# Substitutions in a minibinder against a bacterial endonuclease

Target, a bacterial endonuclease or one domain of it: MGRSQSATDHHGGRQPNRRERMSMILERDGNDCVWCRRAFDNHLVVPTTEHLVPRIKGGPSWIENEVAACKRCNNERGHRTLGEFADECEGLARKPDVARIIQSLERLTDAIASRGGQRRARPYVATQLRRLRRR

Starting minibinder, 87 residues: DEERRELLLDARALLSNAMRMRIARGEITPEQREANAKLKEETGEVPLLFPVPEEEDEDEDEEEREDREEILRDLRDARELMRRIAQ

Structure prediction before any mutation:
Amino acid sequence: MGRSQSATDHHGGRQPNRRERMSMILERDGNDCVWCRRAFDNHLVVPTTEHLVPRIKGGPSWIENEVAACKRCNNERGHRTLGEFADECEGLARKPDVARIIQSLERLTDAIASRGGQRRARPYVATQLRRLRRR
Amino acid sequence: DEERRELLLDARALLSNAMRMRIARGEITPEQREANAKLKEETGEVPLLFPVPEEEDEDEDEEEREDREEILRDLRDARELMRRIAQ
């Protein structure tokens, strides 16, 4: 019986690696792709750490900036904004979990406020959160 | 054969992801990129698998190592899916 803690706590400096973050994300969000909602399995549907704010836009590799997406959806999204890709998914008759994405952006906002920095990511998060809430 | 089609789509995604990461890492020559793009256009199928260095680079940082390990895993998984498709 251990305490539930954020993977990004600043209590010793060691950051969780990608495998550790993937485990934490699946425990937090469940075992399905945020975009296409397929359940992850051992053969067909493989989860990835999907960045909300892309790495190229300065998005950190924190679980607060990551959700689980299958390799197919991760590859298809590329660097599209969250709203753009949600629209594309809906155009394909899929039901992306926008509520999960909003919750993650809210957690990311809090993490940035607590840890400081992330000057490039901060305005991106605010813009995306505003756009997704209007849907 | 819907199951085979789904396996093919997932194998493609794994190979495409690995290829993108390898291009970003500078591991793919322009000639190799062109050959792969041509094959994909002509067949609509799985991109070419090019040899991957399996040894660590002495100067890799942790993120680069994680990317390399993910590339290797994705290629391994894609090969397994392709074997299943061939059955």

The site is strongly basic. Target R18, K71 and R72 sit in helices, while nearby loops carry R38 and the hydrophobic L44. Binder helix 1 sets E6 against target R72, and D10 against target R38 and R72, with leucines packed around them. Binder helix 3 presents a row of acidic residues to target R18, R55 and K71.

Every structure and every effect on binding here is computed, and none is measured. Substitutions are always in the binder, and each variant is compared with its parent, the best design at that point.

## 1. S16D/L39A/L81V

Basically, S16D/L39A/L81V pushes predicted binding sharply upward. On helix 3, binder L81 only grazes target H43 and L44, whereas V81 rests against L44. Binder position 16 stays marginal to target N75, and position 39 makes no lasting contact.

Elsewhere, binder L14 gains packing with target L44 and V46, and binder N17 with target K71, while binder L7, A13 and E63 give up contacts. The smaller valine may let the helices settle differently, but no substitution is isolated. This variant becomes the parent.

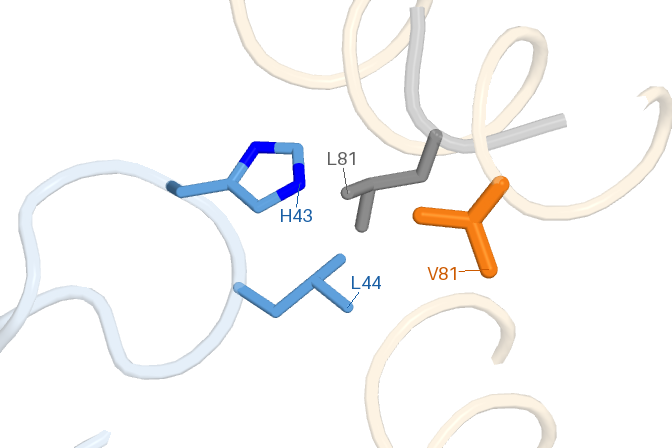
L81V is shown beside target H43 and L44, with the old side chain gray, the new one orange and target residues blue. Dashes in these pictures mark polar contacts in a single prediction; a bond that most other predictions lack is treated as absent in the text.

## 2. D74L

All told, the D74L variant is predicted to bind the target far more weakly. In the parent, D74 on helix 3 forms a salt bridge with target K71. With leucine there, the binder has no reliable placement. The likely cost is leaving a charged lysine against a side chain that cannot pair with it. The parent stays.

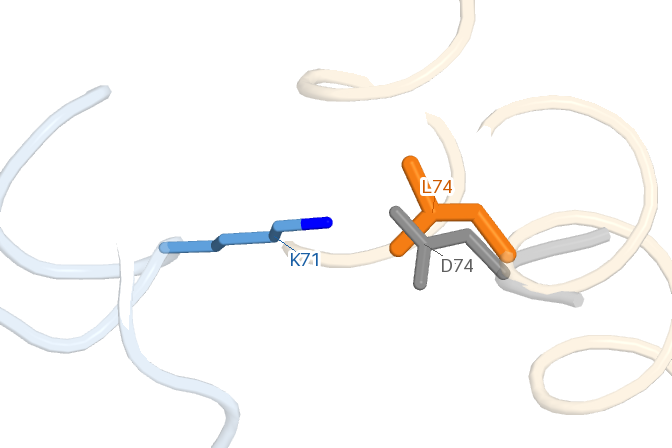
D74L is overlaid on the parent's pose near target K71.

## 3. D10K/L14F/D16T

For D10K/L14F/D16T, the predicted outcome is a large loss of affinity. In the parent's helix 1, D10 pairs with target R38 and R72, L14 lies against target L44, V46 and K71, and D16 brushes target N75. The variant cannot be docked with confidence. A lysine between arginines is a plausible cause, though the bulkier phenylalanine may contribute. None is kept.

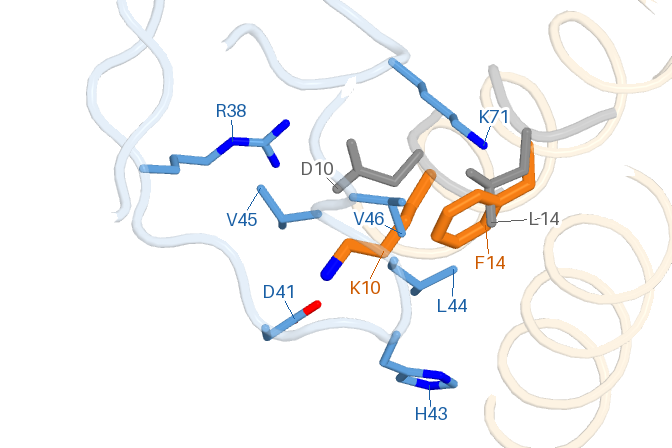
L14F and D10K are overlaid on the parent's pose near target R38, L44, V46 and K71.

## 4. L9E/E62W/D74W

Computationally, the binder carrying L9E/E62W/D74W binds very unfavorably compared with the parent. Binder L9 normally leans on target R72, binder E62 skims target N17, and binder D74 pairs with target K71. No dependable complex emerges for the variant. Losing the acid at 74 could be enough, given variant 2, so the other substitutions cannot be judged. The parent stands.

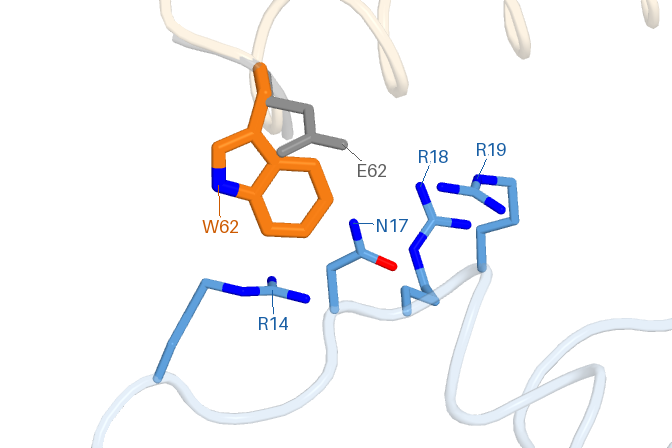
E62W is overlaid on the parent's pose near target R14, N17, R18 and R19.

## 5. A11F

With A11F, the modelled hold of the binder on the target loosens greatly. Binder A11 on helix 1 makes only glancing contact with target L44, yet phenylalanine leaves the binding mode uncertain. There is probably no room for a ring here, so a light contact need not mean an empty pocket. Alanine stays.

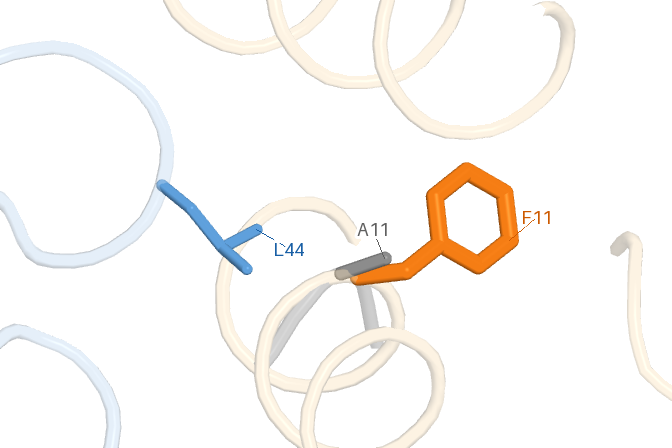
A11F is shown beside target L44.

## 6. E66R

If we introduce E66R, we see looser predicted binding. Binder E66 on helix 3 hydrogen-bonds to target N17 and forms a salt bridge with target R19. Arginine still lies along R19 and makes a backbone hydrogen bond to it, but brings like charges together. Binder D67 and E70 pick up salt bridges to target R19, while binder L14 leaves target V46. Repulsion plausibly outweighs the gains, and E66 is retained.

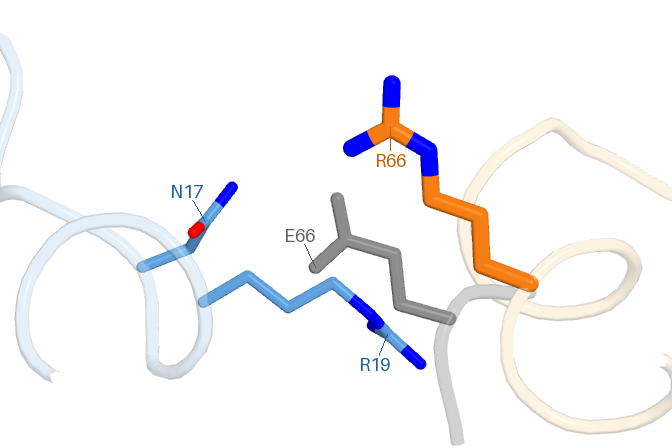
E66R is shown beside target N17 and R19.

## 7. E6A/L9W/D74Y

Basically, E6A/L9W/D74Y pushes expected binding far downward. The substitutions remove the binder acids that pair with target R72 and K71, and put a large ring where binder L9 meets R72. The resulting complex is too uncertain to read contacts from. This fits a need for the acid at 74, although the helix 1 changes may also hurt. The parent is unchanged.

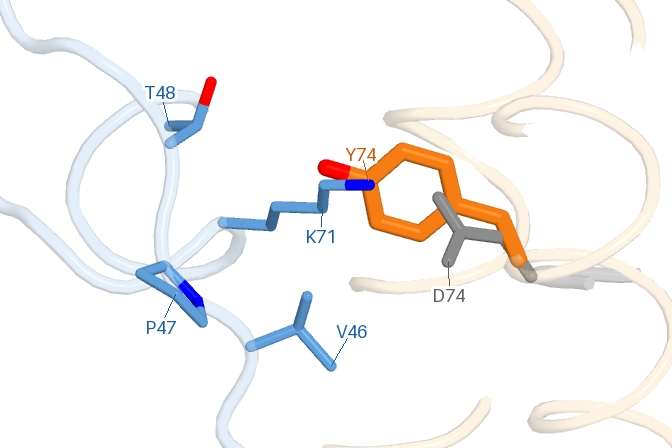
D74Y is overlaid on the parent's pose near target V46, P47, T48 and K71.

## 8. I28M

All told, the I28M variant is predicted to bind the target about as well as the parent. Binder position 28 lies in a loop, and neither side chain keeps contact with the target. Exchanging similar hydrophobic residues away from the interface appears to matter little. I28 stays.

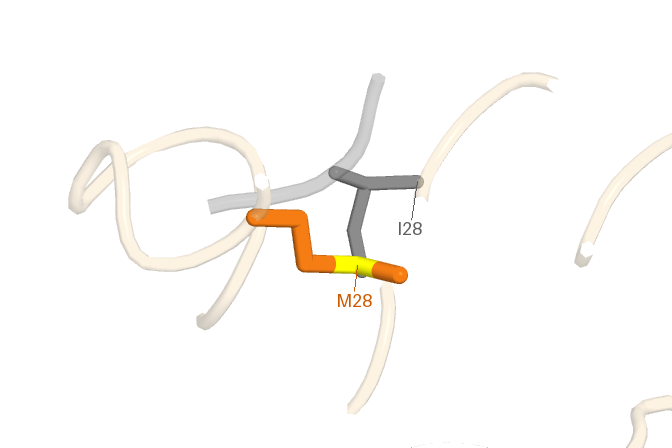
I28M is shown with no target residue close enough to draw.

## 9. L9E/D10F/N17D

For L9E/D10F/N17D, the predicted outcome is a steep loss of affinity. In the parent's helix 1, L9 rests on target R72, D10 bridges target R38 and R72, and binder N17 meets target K71. The variant finds no convincing position on the target. New acids at 9 and 17 apparently cannot replace the one at 10, suggesting that placement matters more than net charge, though the effects are not separated. All are dropped.

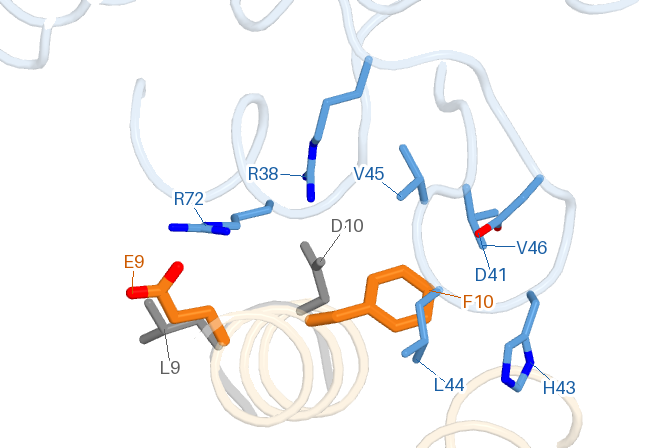
D10F and L9E are overlaid on the parent's pose near target R38, L44 and R72.

## 10. E6Q/L9Q/E66D

Computationally, the binder carrying E6Q/L9Q/E66D binds much less favorably than the parent. Binder Q6 hardly reaches target R72, where E6 makes a salt bridge, and binder D10 also loses its bridge to that arginine. Binder Q9 still lies against R72, and binder D66 still pairs with target R19, without the parent's hydrogen bond to target N17. Stripping R72 of its acidic partners is the likeliest explanation. The parent stays.

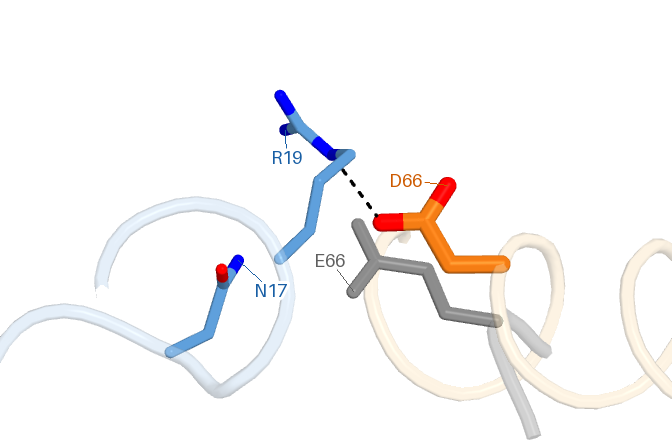
E66D is shown beside target N17 and R19.

## 11. V81I

With V81I, the predicted hold on the target loosens sharply. Both side chains sit against target L44, so the local contact does not explain the loss. Farther off, binder L14 leaves target L44 and V46, while binder L7 regains L44 and binder E63 regains target R55. This resembles the starting design, which has leucine at 81, and suggests that even one extra carbon shifts how the binder sits. V81 is retained.

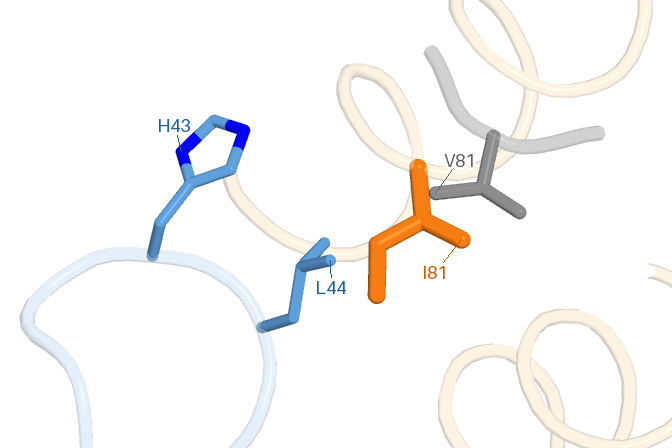
V81I is shown beside target H43 and L44.

## 12. D77N

If we introduce D77N, we see tighter predicted binding. Binder D77 on helix 3 rests against target H43. Asparagine keeps that contact and adds a hydrogen bond to the H43 backbone. The amide is nearly the same size as the carboxylate but can donate a hydrogen bond, which probably suits this loop better. This variant becomes the parent, carrying D77N along with S16D/L39A/L81V.

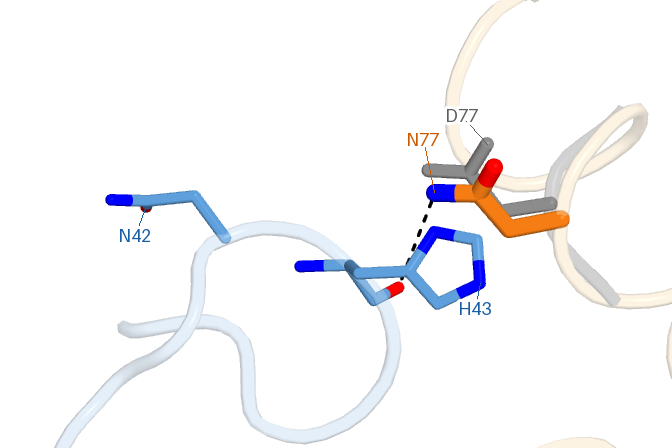
D77N is shown beside target N42 and H43.

## 13. E6D/D10S/E70K

Basically, E6D/D10S/E70K pushes computed binding steeply downward. In the parent, E6 pairs with target R72, D10 with target R38 and R72, and E70 with target R18 and K71. The substitutions shorten the first acid, neutralize the second and reverse the third, and no trustworthy arrangement remains. Poorer charge matching is the probable cause, with each share unknown. None is carried forward.

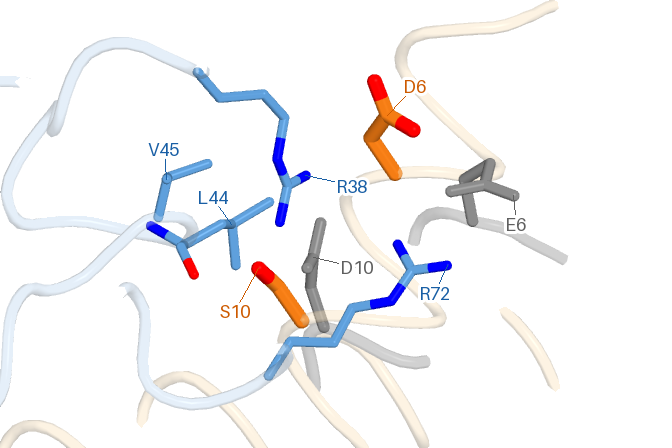
D10S and E6D are overlaid on the parent's pose near target R38, L44, V45 and R72.

## 14. L14M/E66D/E80Q

All told, the L14M/E66D/E80Q variant is expected to bind more weakly. Binder L14 spans target L44, V46 and K71, whereas methionine reaches only L44. Binder D66 keeps the salt bridge to target R19 but not the packing, and binder Q80 loses a faint contact with target H43. New contacts, including a hydrogen bond from binder D16 to target N75, seem not to offset the thinner packing. The parent stands.

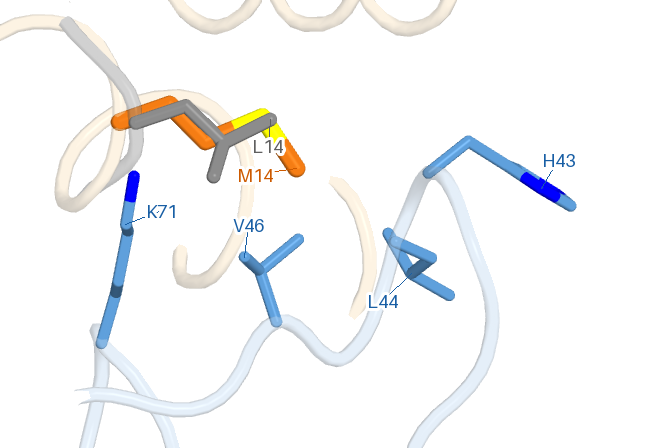
L14M is shown beside target H43, L44, V46 and K71.

## 15. D10M/E66W/V81Y

For D10M/E66W/V81Y, the predicted outcome is a large loss of affinity. The binder gives up the acids facing target R38, R72 and R19, and puts tyrosine where valine meets target L44. Its position on the target becomes unresolved. Earlier variants cast suspicion on both the lost acid at 10 and the bulk at 81, but this one cannot apportion the loss. The parent stays.

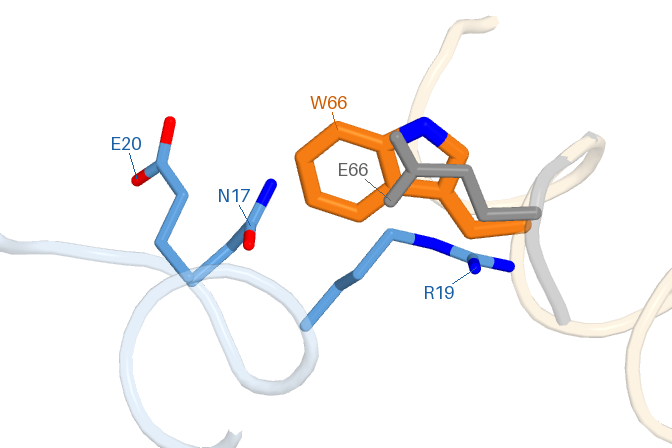
E66W is overlaid on the parent's pose near target N17, R19 and E20.

## 16. D10E/N17W/N77T

Computationally, the binder carrying D10E/N17W/N77T binds unfavorably compared with the parent. Binder E10 preserves the salt bridges to target R38 and R72, and binder W17 reaches target T48 as well as K71. Binder T77 touches target H43 without the backbone hydrogen bond. Binder L14 and V81 both leave target L44, and L14 also leaves target V46. A poorer fit to this loop may explain the loss, and the variant is set aside.

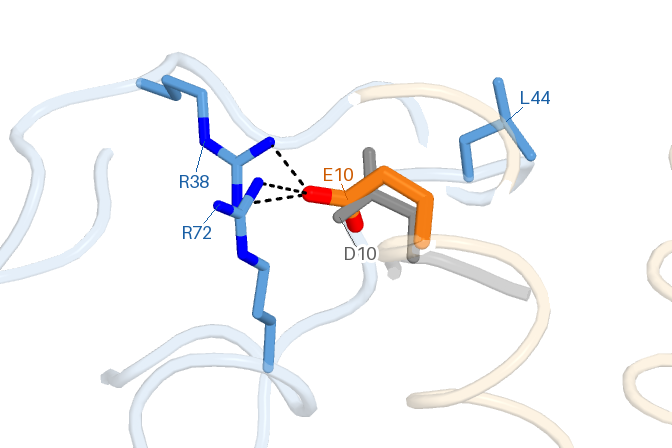
D10E is shown beside target R38, L44 and R72.

## 17. E66W

With E66W, the modelled hold on the target is essentially unchanged. Tryptophan gives up the salt bridge to target R19 but still lies against it, as aromatic rings often do with arginine. The acid at binder position 66 therefore seems dispensable. This points to D10M or V81Y in variant 15, and to the positive charge in variant 6. The parent keeps E66.

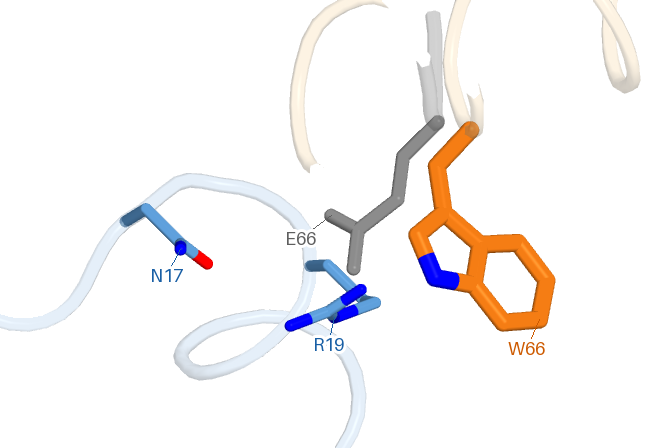
E66W is shown beside target N17 and R19.

## 18. L14Y

If we introduce L14Y, we see looser predicted binding. Tyrosine stays against target K71 but trades leucine's packing with target L44 and V46 for hydrogen bonds to their backbone. Contacts along binder helix 3 also shift, and N77 loses its hydrogen bond to target H43. The new polar contacts apparently do not repay the disturbed fit. L14 is retained.

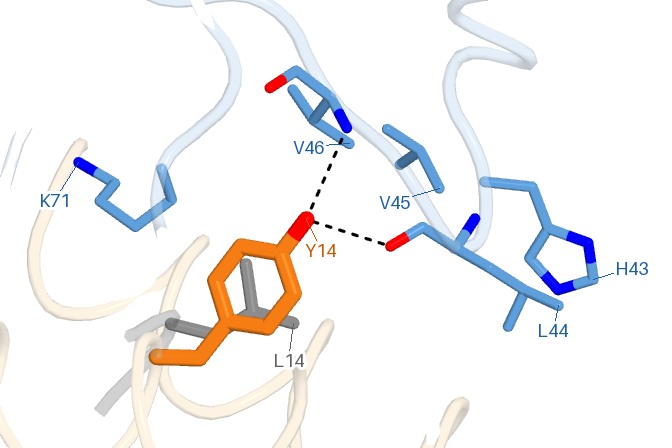
L14Y is shown beside target H43, L44, V45, V46 and K71.

## 19. T43K/F50L/N77F

Basically, T43K/F50L/N77F pushes predicted binding far downward. Binder F77 still touches target H43 but cannot make asparagine's hydrogen bond, and binder L14 loses target V46. Binder positions 43, in helix 2, and 50, in a loop, have no lasting target contact before or after. Position 77 is the natural suspect, though the others could affect the binder's own fold. The parent stays.

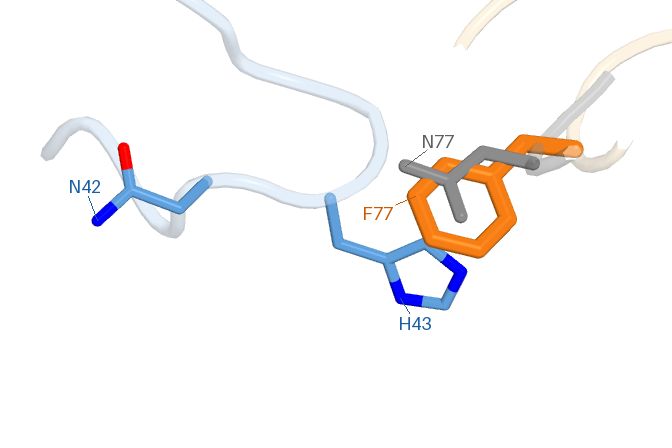
N77F is shown beside target N42 and H43.

## The resulting design and what the target wants

The best design overall is variant 12, which carries S16D/L39A/D77N/L81V. It is predicted to bind far better than the start, and its interface is modelled with moderate confidence.

Final sequence: DEERRELLLDARALLDNAMRMRIARGEITPEQREANAKAKEETGEVPLLFPVPEEEDEDEDEEEREDREEILRDLRNAREVMRRIAQ

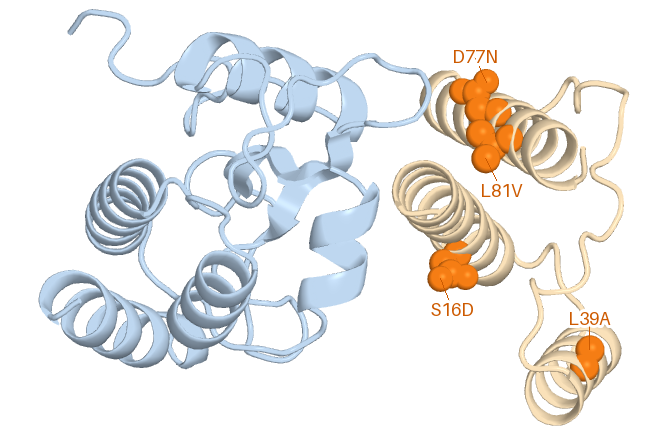
The whole final complex is shown with the target pale blue, the binder pale orange and the side chains of S16D/L39A/D77N/L81V as orange spheres.

The predictions favor acids placed directly opposite the target's basic residues. On binder helix 1, E6 and D10 meet target R72, and D10 also meets target R38. On helix 3, D67 and E70 face target R18, while E70 and D74 face target K71. Of these, only D74 is tested alone. Support for E6, D10 and E70 comes from combined substitutions, and D67 is never varied. Around these pairs, binder L9 and A13 lie along target R72, binder N17 meets target K71, and binder R20 hydrogen-bonds to target N75.

At the target loop containing H43, L44 and V46, the predictions favor a close fit by modest side chains: alanine at binder position 11, leucine at 14, valine at 81, and asparagine at 77 for its hydrogen bond to the target backbone. Binder position 66 is more permissive, accepting glutamate or tryptophan against target R19.

The predictions argue against removing the acids that face target R38, K71 and R72, placing a positive charge at binder position 66, and adding bulk at 11, 14 or 81. Extra contacts alone are a poor guide, since several variants gain some and still bind more weakly in the models while binder L14 loses packing against the target loop.